A Nanobody for a Bacillota Ferredoxin Domain, Mutation by Mutation

The target is a (2Fe-2S) ferredoxin domain-containing protein from Bacillota, and the binder is a nanobody of 118 residues. Every structure and every effect on binding described here comes from a prediction model, not from a laboratory measurement.

Target sequence: MVTVQICVGSSCYLRGAPRIIDKLQELVADHGLSNRLILKGSFCLEQCTKGGVTLFINDDLLTGVRYEDIPELFASKILPAVKDVSG

Starting binder sequence: QVQLQESGGGLVQAGGSLRLSCAASAALSSFGYHGWYRQAPGKERAAAAAAYKGLEVDAADSVKGRFTISRDNAKNTVYLQMNSLKPEDTAVYYCAAILDDDYDREYWGQGTQVTVSS

This is the structural model for those sequences.
């Protein structure tokens, strides 16, 4: 089970956190990952940047994530993490 | 223009409960995000609870299991139920919201004081 946390602090939602959440939910459904990947919100009080949204993929911190980055991030970071855990 | 108004703050003994209300001037279905924030004396404003449509949100560790966010669509009101209150919960509490179709606009209430005595 891979956990992806999206920072929902005030700075992060200004950079499109709701749009990113919607897109990630779409990608999870499209790839049939509902049983292998958890999306959740978190409080990343000191980790948000003004240039984007902060995410955690398990324990890996990613800052400055924008809506436009999500398709590539999903393919390059999230899908490999799901495959590694699932075996 | 959306307006948010908090109420329900006050003085309470440790171990007690309060329910804060945030009345909105627009239908709650218009918002993709609702959040409660607090600012204790000498500290930075911190998120306490939030709700996103269709997403589970972890509570902050300091309030885990004690605070619950909810809403009443008919009254256009979002609530924060605070149980097992501690002196450390003393702060000004603010509600915030973002419109579902306008992610660049955030709205804030004026704040309500919560004071927890030991």
């Amino acid at each position: 089970m891979v956990t992806v946390q999206i920072c929902v602090g005030s700075s992060c939602y200004l950079r499109g956190a709701p749009r990113i959440i919607d897109k990630l939910q779409e990608l999870v459904a499209d790839h049939g990952l509902s049983n292998r990947l958890i999306l959740k919100g978190s409080f990343c009080l000191e980790q948000c940047t003004k240039g984007g949204v902060t995410l955690f993929i398990n324990d890996d911190l990613l800052t400055g994530v924008r809506y436009e980055d999500i398709p590539e991030l999903f393919a390059s970071k999230i899908l490999p993490a799901v495959k590694d855990v699932s075996g | 223009q959306v307006q948010l108004q908090e109420s329900g703050g006050g003085l309470v003994q440790a171990g007690g409960s309060l329910r804060l209300s945030c009345a909105a001037s627009a239908a709650l279905s218009s918002f993709g995000y609702h959040g409660w924030y607090r600012q204790a004396p000498g500290k930075e404003r911190a998120a306490a609870a939030a709700a996103y449509k269709g997403l589970e949100v972890d509570a902050a560790d300091s309030v885990k299991g004690r605070f619950t966010i909810s809403r009443d669509n008919a009254k256009n009101t979002v609530y924060l139920q605070m149980n097992s209150l501690k002196p450390e919960d003393t702060a000004v509490y603010y509600c915030a919201a973002i419109l579902d179709d306008d992610y660049d606009r955030e709205y804030w209430g004026q704040g309500t004081q919560v004071t927890v005595s030991s």

Residues are numbered sequentially along each chain as shown. In the starting model, the binder's CDR2 does most of the work. Its L55 sits against the target's I21, L39 and K40, and its Y52 against V8, P18 and I21. E56 and D58 pair backbone to backbone with the target's G41, D58 also forms a salt bridge with K40, and the backbone of G54 hydrogen-bonds to Q25. A47, A50, V57 and A60 surround the target's F43. From CDR3, Y103 rests on P18 and R19, while E106 lies against L14.

Should I prioritize Y52V with E106M when choosing which binders to make? Y52, in CDR2, covers the target's V8, P18 and I21; E106, in CDR3, touches L14.

Result: Yes, prioritize it; predicted binding rises. V52 keeps only V8, while M106 covers S10 as well as L14, and the binder's Y33 and V57 now reach V8. Swapping a charge for a nonpolar side chain beside L14 probably helps, though the two mutations are not separated. Both enter the working design.

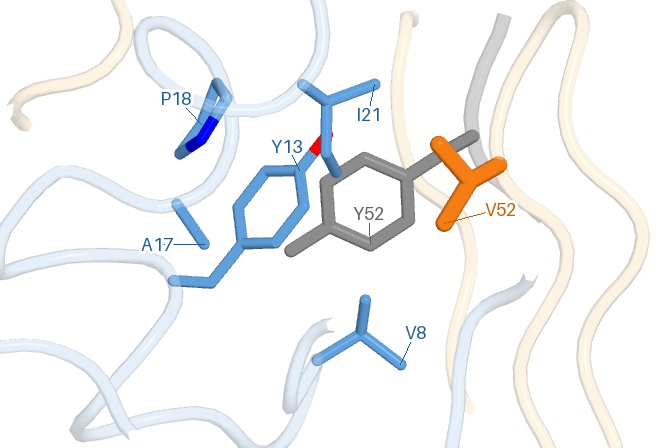
Y52V, with the old side chain gray, the new one orange, and the target's V8, Y13, A17, P18 and I21 blue. Dashes in these pictures mark polar contacts in a single prediction; some don't hold up in repeat predictions, and the text doesn't count them.

If the binder carried L55K and R105K, would its binding to the target get stronger? L55 in CDR2 packs against the target's I21, L39 and K40; R105 in CDR3 only grazes L14.

Result: No, it is predicted to weaken greatly, and the model offers no reliable placement for either lysine. A likely reason is that K55 brings a positive charge close to the target's own K40. The working design is unchanged.

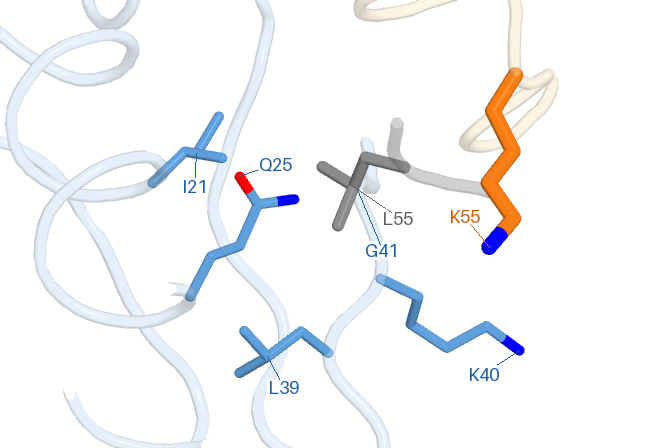
L55K laid onto the earlier design's pose, with the target's I21, Q25, L39, K40 and G41.

Is the V57N and D104P mutant a downgrade from the working design? V57 in CDR2 nestles among the target's V8, G41 and F43, while D104 in CDR3 has slight contact with L14.

Result: Yes, a large downgrade by prediction, with the new contacts left uncertain. Asparagine is polar and probably suits the neighborhood of F43 less well than valine, but D104P may share the blame. Neither mutation is kept.

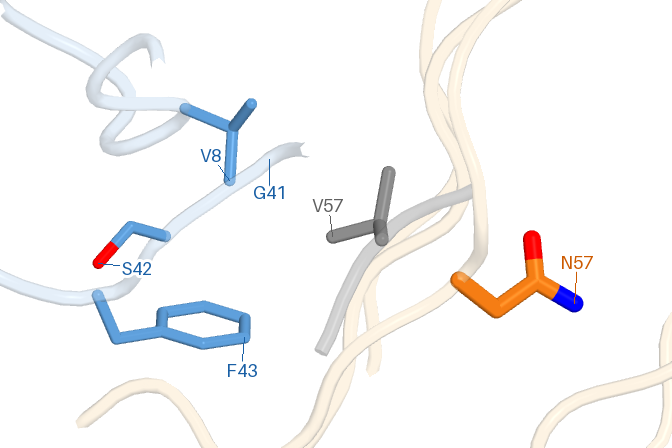
V57N, with the target's V8, G41, S42 and F43.

Would V52I and R105T leave the binder binding the target any differently from the working design? V52 in CDR2 lies on the target's V8, and R105 in CDR3 makes marginal contact with L14.

Result: Yes, more weakly, according to the model, which does not settle on a trustworthy pose. Isoleucine is only a little larger than valine and just as nonpolar, so the contacts do not explain the loss. V52 and R105 stay.

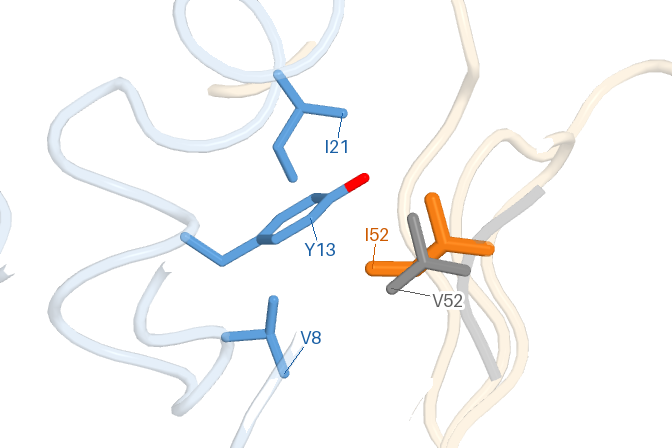
V52I, with the target's V8, Y13 and I21.

With respect to the target, is the I98R and Y103R mutant predicted to bind more tightly than the working design? Both positions are in CDR3: I98 leans on the target's Y13, and Y103 covers P18 and R19 and hydrogen-bonds to D22.

Result: No; predicted binding is weaker, and where the arginines go is unclear. R103 would probably be repelled by the target's R19, though D22 is also nearby. The working design keeps I98 and Y103.

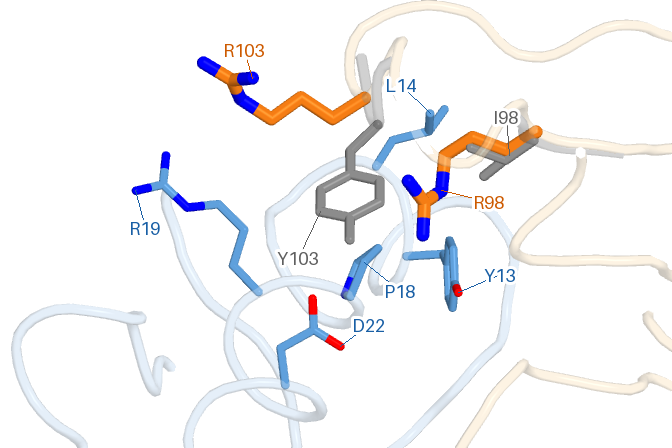
Y103R and I98R laid onto the earlier design's pose, with the target's Y13, L14, P18, R19 and D22.

Should I prioritize I98V with Y103W when choosing which binders to make? The same two residues are in play, I98 against the target's Y13 and Y103 against P18 and R19 with its hydrogen bond to D22.

Result: Yes, prioritize it; predicted binding rises by a large margin. V98 still meets Y13, and W103 still covers P18 and R19, although the bond to D22 is gone. The broader aromatic surface of tryptophan may more than repay that loss. V98 and W103 join the working design.

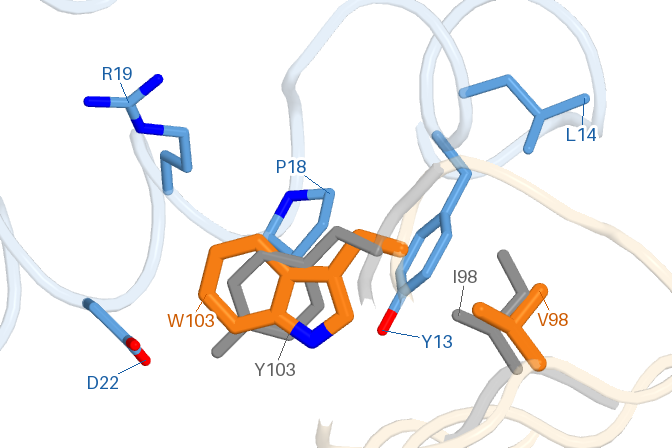
Y103W and I98V, with the target's Y13, L14, P18, R19 and D22.

If the binder carried G54Q, W103I and M106S, would its binding to the target get stronger? The backbone of G54 in CDR2 hydrogen-bonds to the target's Q25; in CDR3, W103 covers P18 and R19, and M106 touches S10 and L14.

Result: No, it is expected to weaken sharply, and the interface is no longer modelled with confidence. Isoleucine and serine are both smaller than the residues they replace, which probably costs CDR3 contact. None of the three is adopted.

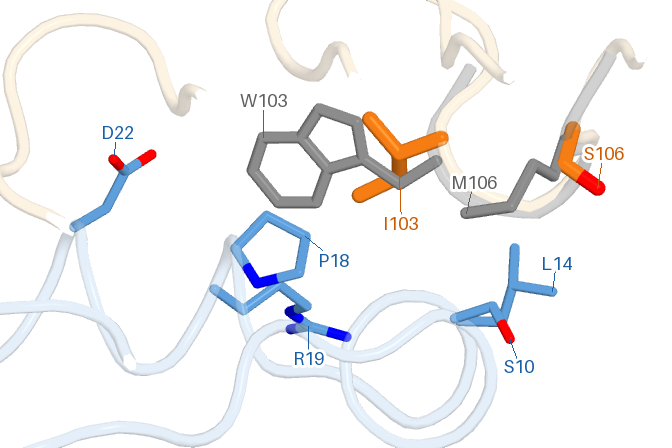
W103I and M106S laid onto the earlier design's pose, with the target's S10, L14, P18, R19 and D22.

Is the A50V, D58S and R105Y mutant a downgrade from the working design? In CDR2, A50 touches the target's F43, and D58 holds K40 by a salt bridge and G41 through its backbone; R105 in CDR3 brushes L14.

Result: Yes, a predicted downgrade. V50 still meets F43, S58 keeps only the backbone pairing with G41, and Y105 adds nothing notable. A60 gains F43, while W108 loses S10. The missing salt bridge to K40 is a plausible cause. The working design stands.

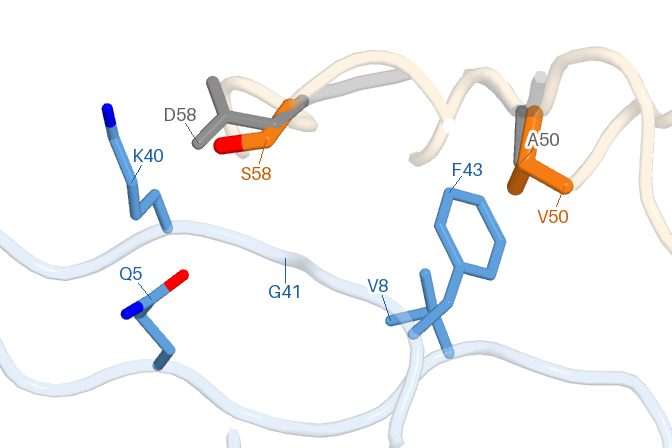
D58S and A50V, with the target's Q5, V8, K40, G41 and F43.

Would G54N and L55I leave the binder binding the target any differently from the working design? Both are CDR2 changes: the backbone of G54 bonds to the target's Q25, and L55 fills the space by I21, L39 and K40.

Result: Yes, much more weakly, the model predicts, without a dependable pose. Isoleucine is as nonpolar as leucine and about the same size, so the contacts do not show why the pair fails, or which member is responsible. G54 and L55 remain.

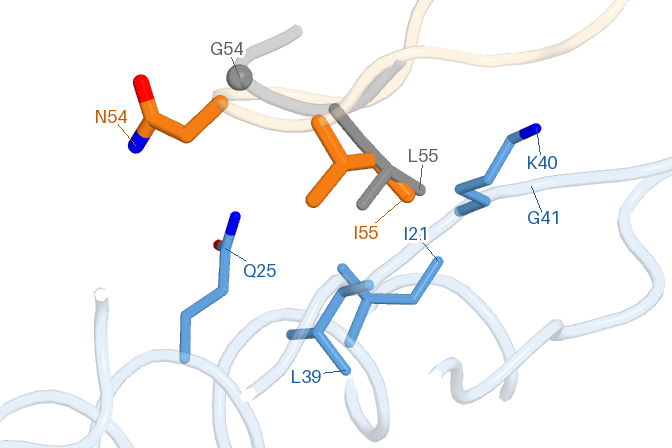
L55I and G54N, with the target's I21, Q25, L39, K40 and G41.

With respect to the target, is the L55G, D58N and A59L mutant predicted to bind more tightly than the working design? All three lie in CDR2: L55 packs against the target's I21, L39 and K40, D58 pairs with K40 and G41, and A59 just reaches F43.

Result: No; predicted binding is far weaker, and the new contacts cannot be read. Glycine has no side chain to replace leucine's, and asparagine has no charge to offer K40; either could account for the loss. All three are dropped.

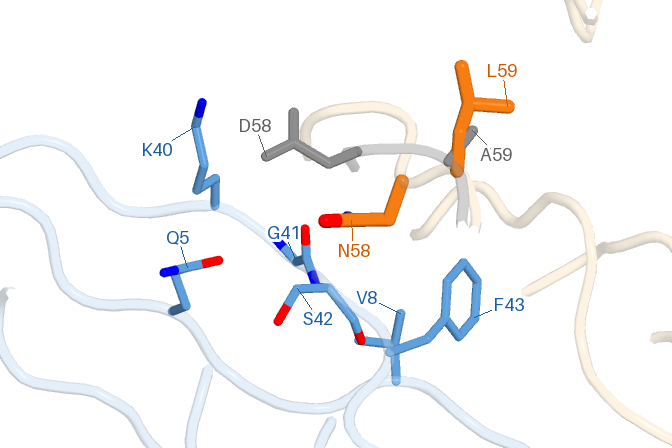
D58N and A59L laid onto the earlier design's pose, with the target's Q5, V8, K40, G41, S42 and F43.

Should I prioritize A50T with G54A when choosing which binders to make? A50 in CDR2 sits on the target's F43, and the backbone of G54, also in CDR2, bonds to Q25.

Result: No, deprioritize it; predicted binding falls steeply, and no pose earns confidence. Threonine is bulkier than alanine and more polar, which may not suit the space beside F43, but the effect of G54A is not separated. The working design keeps A50 and G54.

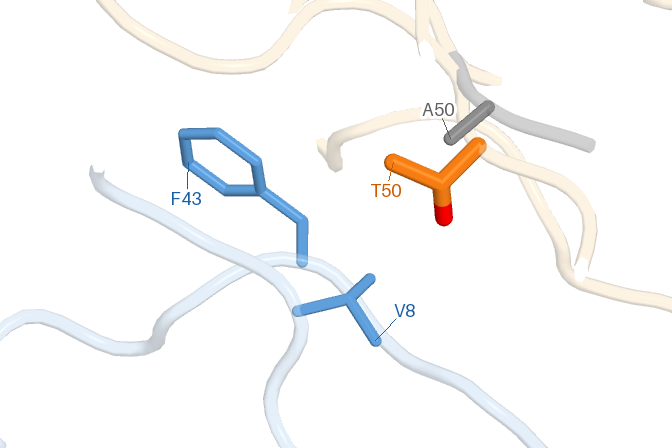
A50T, with the target's V8 and F43.

If the binder carried G32R, V52D and G54N, would its binding to the target get stronger? G32 in CDR1 hardly meets the target's Y13, V52 in CDR2 touches V8 and Y13, and the backbone of G54 bonds to Q25.

Result: Yes, it is predicted to get much stronger. R32 forms a salt bridge with D22, hydrogen-bonds to Y13 and covers Y13 and P18. D52 hydrogen-bonds to Y13, and N54 adds a bond to D22 while keeping Q25. L55 also gains I6 and G41, and M106 gains Y13. The new polar and charged partners probably matter, but their shares are unknown. All three mutations are carried forward.

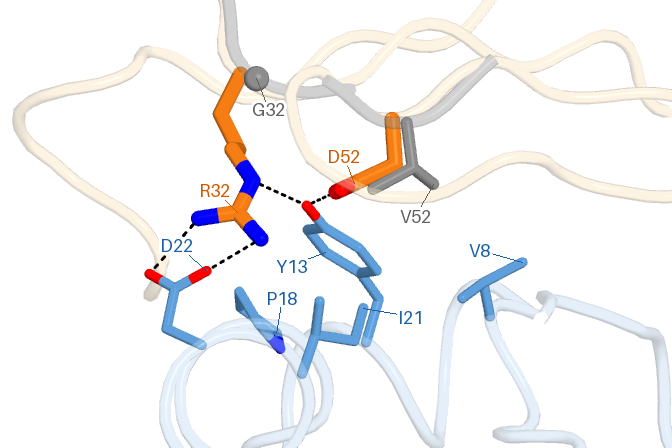
G32R and V52D, with the target's V8, Y13, P18, I21 and D22.

Is the R32M and Y33F mutant a downgrade from the working design? In CDR1, R32 pairs with the target's D22 and engages Y13 and P18; the side chain of Y33 hydrogen-bonds to the backbone of V8 and packs on V8 and Y13.

Result: Yes, a steep downgrade in the predictions, with no firm pose. Methionine cannot form the salt bridge, and phenylalanine lacks the hydroxyl needed for the hydrogen bond, so either loss may contribute. R32 and Y33 stay.

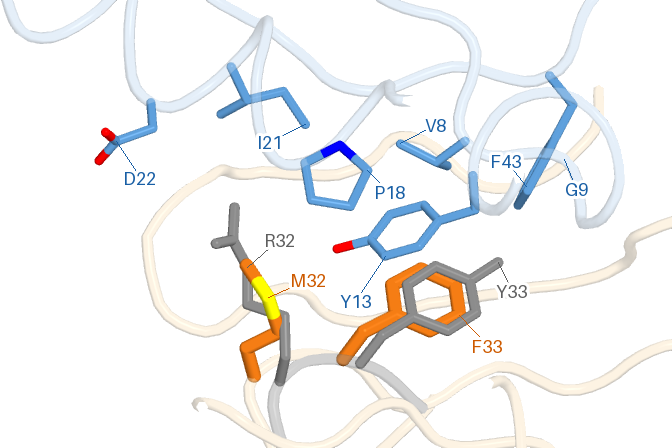
R32M and Y33F, with the target's V8, G9, Y13, P18, I21, D22 and F43.

Would Y33Q and D52S leave the binder binding the target any differently from the working design? Y33 in CDR1 holds the target's V8 and Y13 as before, and D52 in CDR2 hydrogen-bonds to Y13.

Result: Yes, far more weakly, by the model's estimate, and the new side chains cannot be placed with certainty. Glutamine is polar but not aromatic, so it probably packs less well on V8 and Y13; D52S may also contribute. Neither is kept.

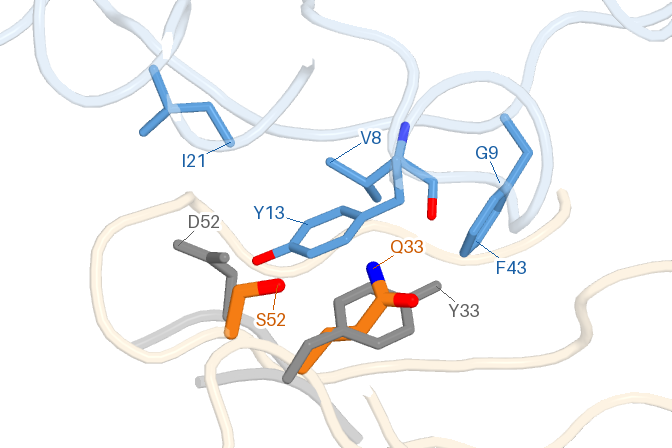
Y33Q and D52S laid onto the earlier design's pose, with the target's V8, G9, Y13, I21 and F43.

With respect to the target, is the E56H and M106H mutant predicted to bind more tightly than the working design? E56 in CDR2 pairs with the target's G41 through its backbone, and M106 in CDR3 packs on S10, Y13 and L14.

Result: No; predicted binding is weaker. Both histidines keep the listed contacts of the residues they replace, and the only noted loss is between L55 and I6. That seems too little to explain the drop with any certainty. E56 and M106 are retained.

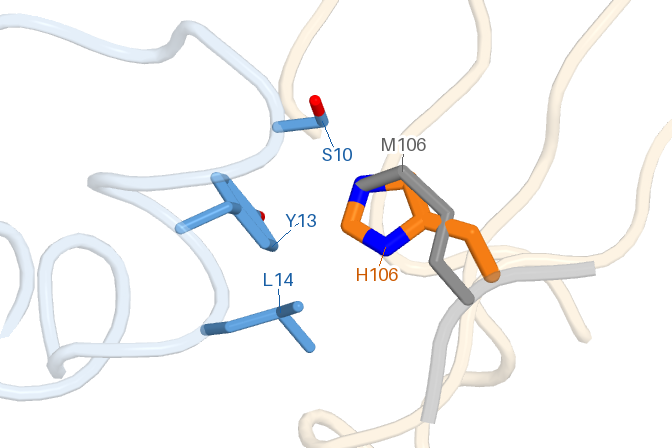
M106H, with the target's S10, Y13 and L14.

Should I prioritize L55E with E56N when choosing which binders to make? In CDR2, L55 now packs on the target's I6, I21, L39, K40 and G41, next to the backbone pairing of E56 with G41.

Result: No, deprioritize it; predicted binding falls heavily, and the pose is unresolved. Glutamate's charge probably sits poorly among I6, I21 and L39, even with K40 close by. The working design does not change.

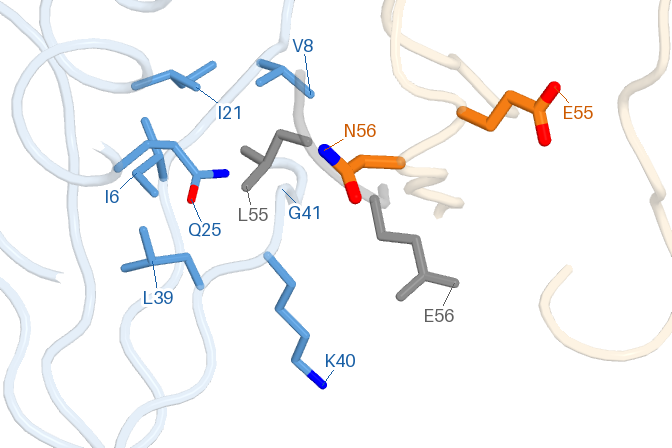
L55E and E56N laid onto the earlier design's pose, with the target's I6, V8, I21, Q25, L39, K40 and G41.

If the binder carried D52N, V98A and M106R, would its binding to the target get stronger? D52 in CDR2 hydrogen-bonds to the target's Y13; in CDR3, V98 packs on Y13, and M106 on S10, Y13 and L14.

Result: No, it would weaken considerably, the model suggests, and it gives no secure view of the new contacts. Alanine offers less surface to Y13, and arginine puts a charge beside L14. Either may hurt, and the three changes cannot be told apart. All are set aside.

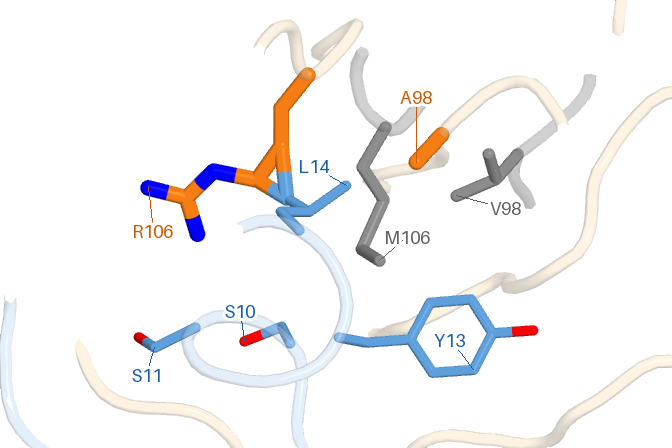
M106R and V98A, with the target's S10, S11, Y13 and L14.

Is the D58E, W103M and D104F mutant a downgrade from the working design? D58 in CDR2 pairs with the target's K40 and G41; in CDR3, W103 covers P18 and R19, and D104 skims L14 and R19.

Result: Yes, a severe one as predicted, with the interface left in doubt. Glutamate keeps the negative charge, so charge alone does not explain the result; losing tryptophan's aromatic surface is a likelier factor. The working design holds.

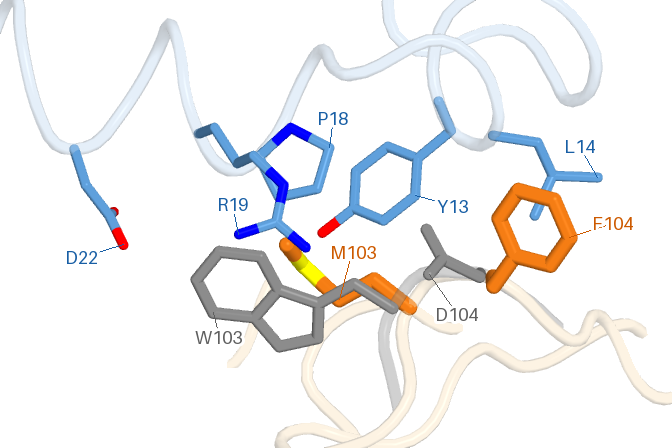
W103M and D104F laid onto the earlier design's pose, with the target's Y13, L14, P18, R19 and D22.

Would Y33F and L55D leave the binder binding the target any differently from the working design? Y33 in CDR1 bonds to the backbone of the target's V8 and packs on V8 and Y13; L55 in CDR2 fills the space among I6, I21, L39, K40 and G41.

Result: Yes, much more weakly in the model, which again finds no settled pose. Aspartate is small and charged where leucine is nonpolar, a probable cause, though the lost tyrosine hydroxyl may add to it. Y33 and L55 stay in place.

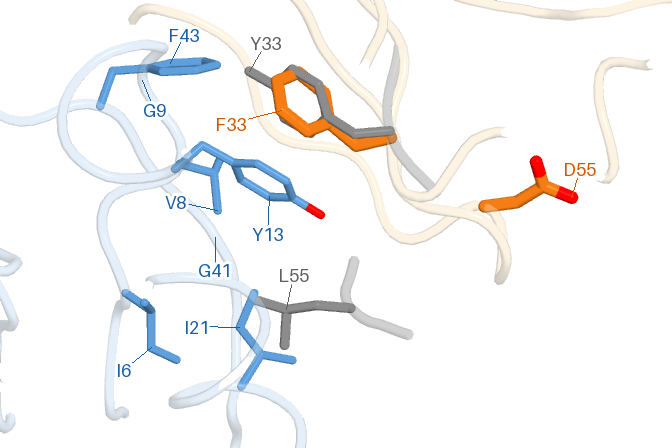
L55D and Y33F laid onto the earlier design's pose, with the target's I6, V8, G9, Y13, I21, G41 and F43.

The best design overall is therefore the one set by G32R, V52D and G54N. Relative to the start it carries G32R, Y52D, G54N, I98V, Y103W and E106M, and its predicted binding is far stronger.

Final binder sequence: QVQLQESGGGLVQAGGSLRLSCAASAALSSFRYHGWYRQAPGKERAAAAAADKNLEVDAADSVKGRFTISRDNAKNTVYLQMNSLKPEDTAVYYCAAVLDDDWDRMYWGQGTQVTVSS

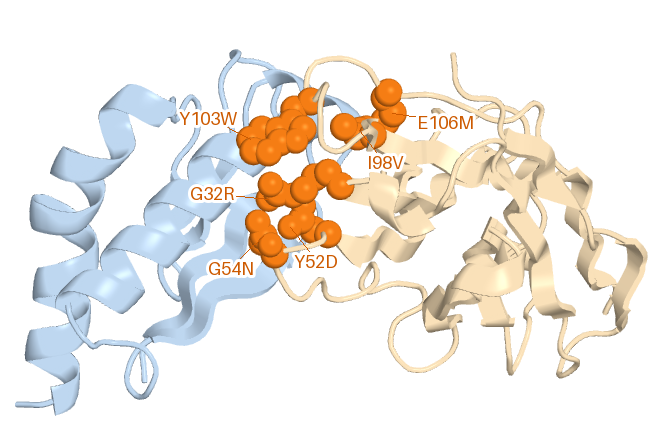
The whole final complex, with the target pale blue, the binder pale orange, and the side chains that differ from the start shown as orange spheres.

What does this target want from a binder? The predictions favor a nonpolar center in CDR2, with L55 against the target's I6, I21 and L39. Lysine, glutamate, aspartate, glycine and even isoleucine all accompany large losses there, though always beside other mutations. Around the target's F43, they favor keeping A50 small and V57 nonpolar. At D58, an acid that pairs with K40 looks valuable; serine, asparagine and glutamate each appear in weaker mutants.

Around the target's Y13 and D22, the predictions favor R32, Y33, D52 and N54, a mostly polar and charged group, though N54 appears in both a losing and a winning mutant. In CDR3, they favor a large aromatic at 103 over P18 and R19, a modest nonpolar residue at 98, and methionine at 106 near L14. The changes to avoid are charge at position 55, arginine or a smaller nonaromatic residue at 103, and loss of the tyrosine at 33. Since every mutant combines mutations, these remain predicted tendencies, not isolated effects.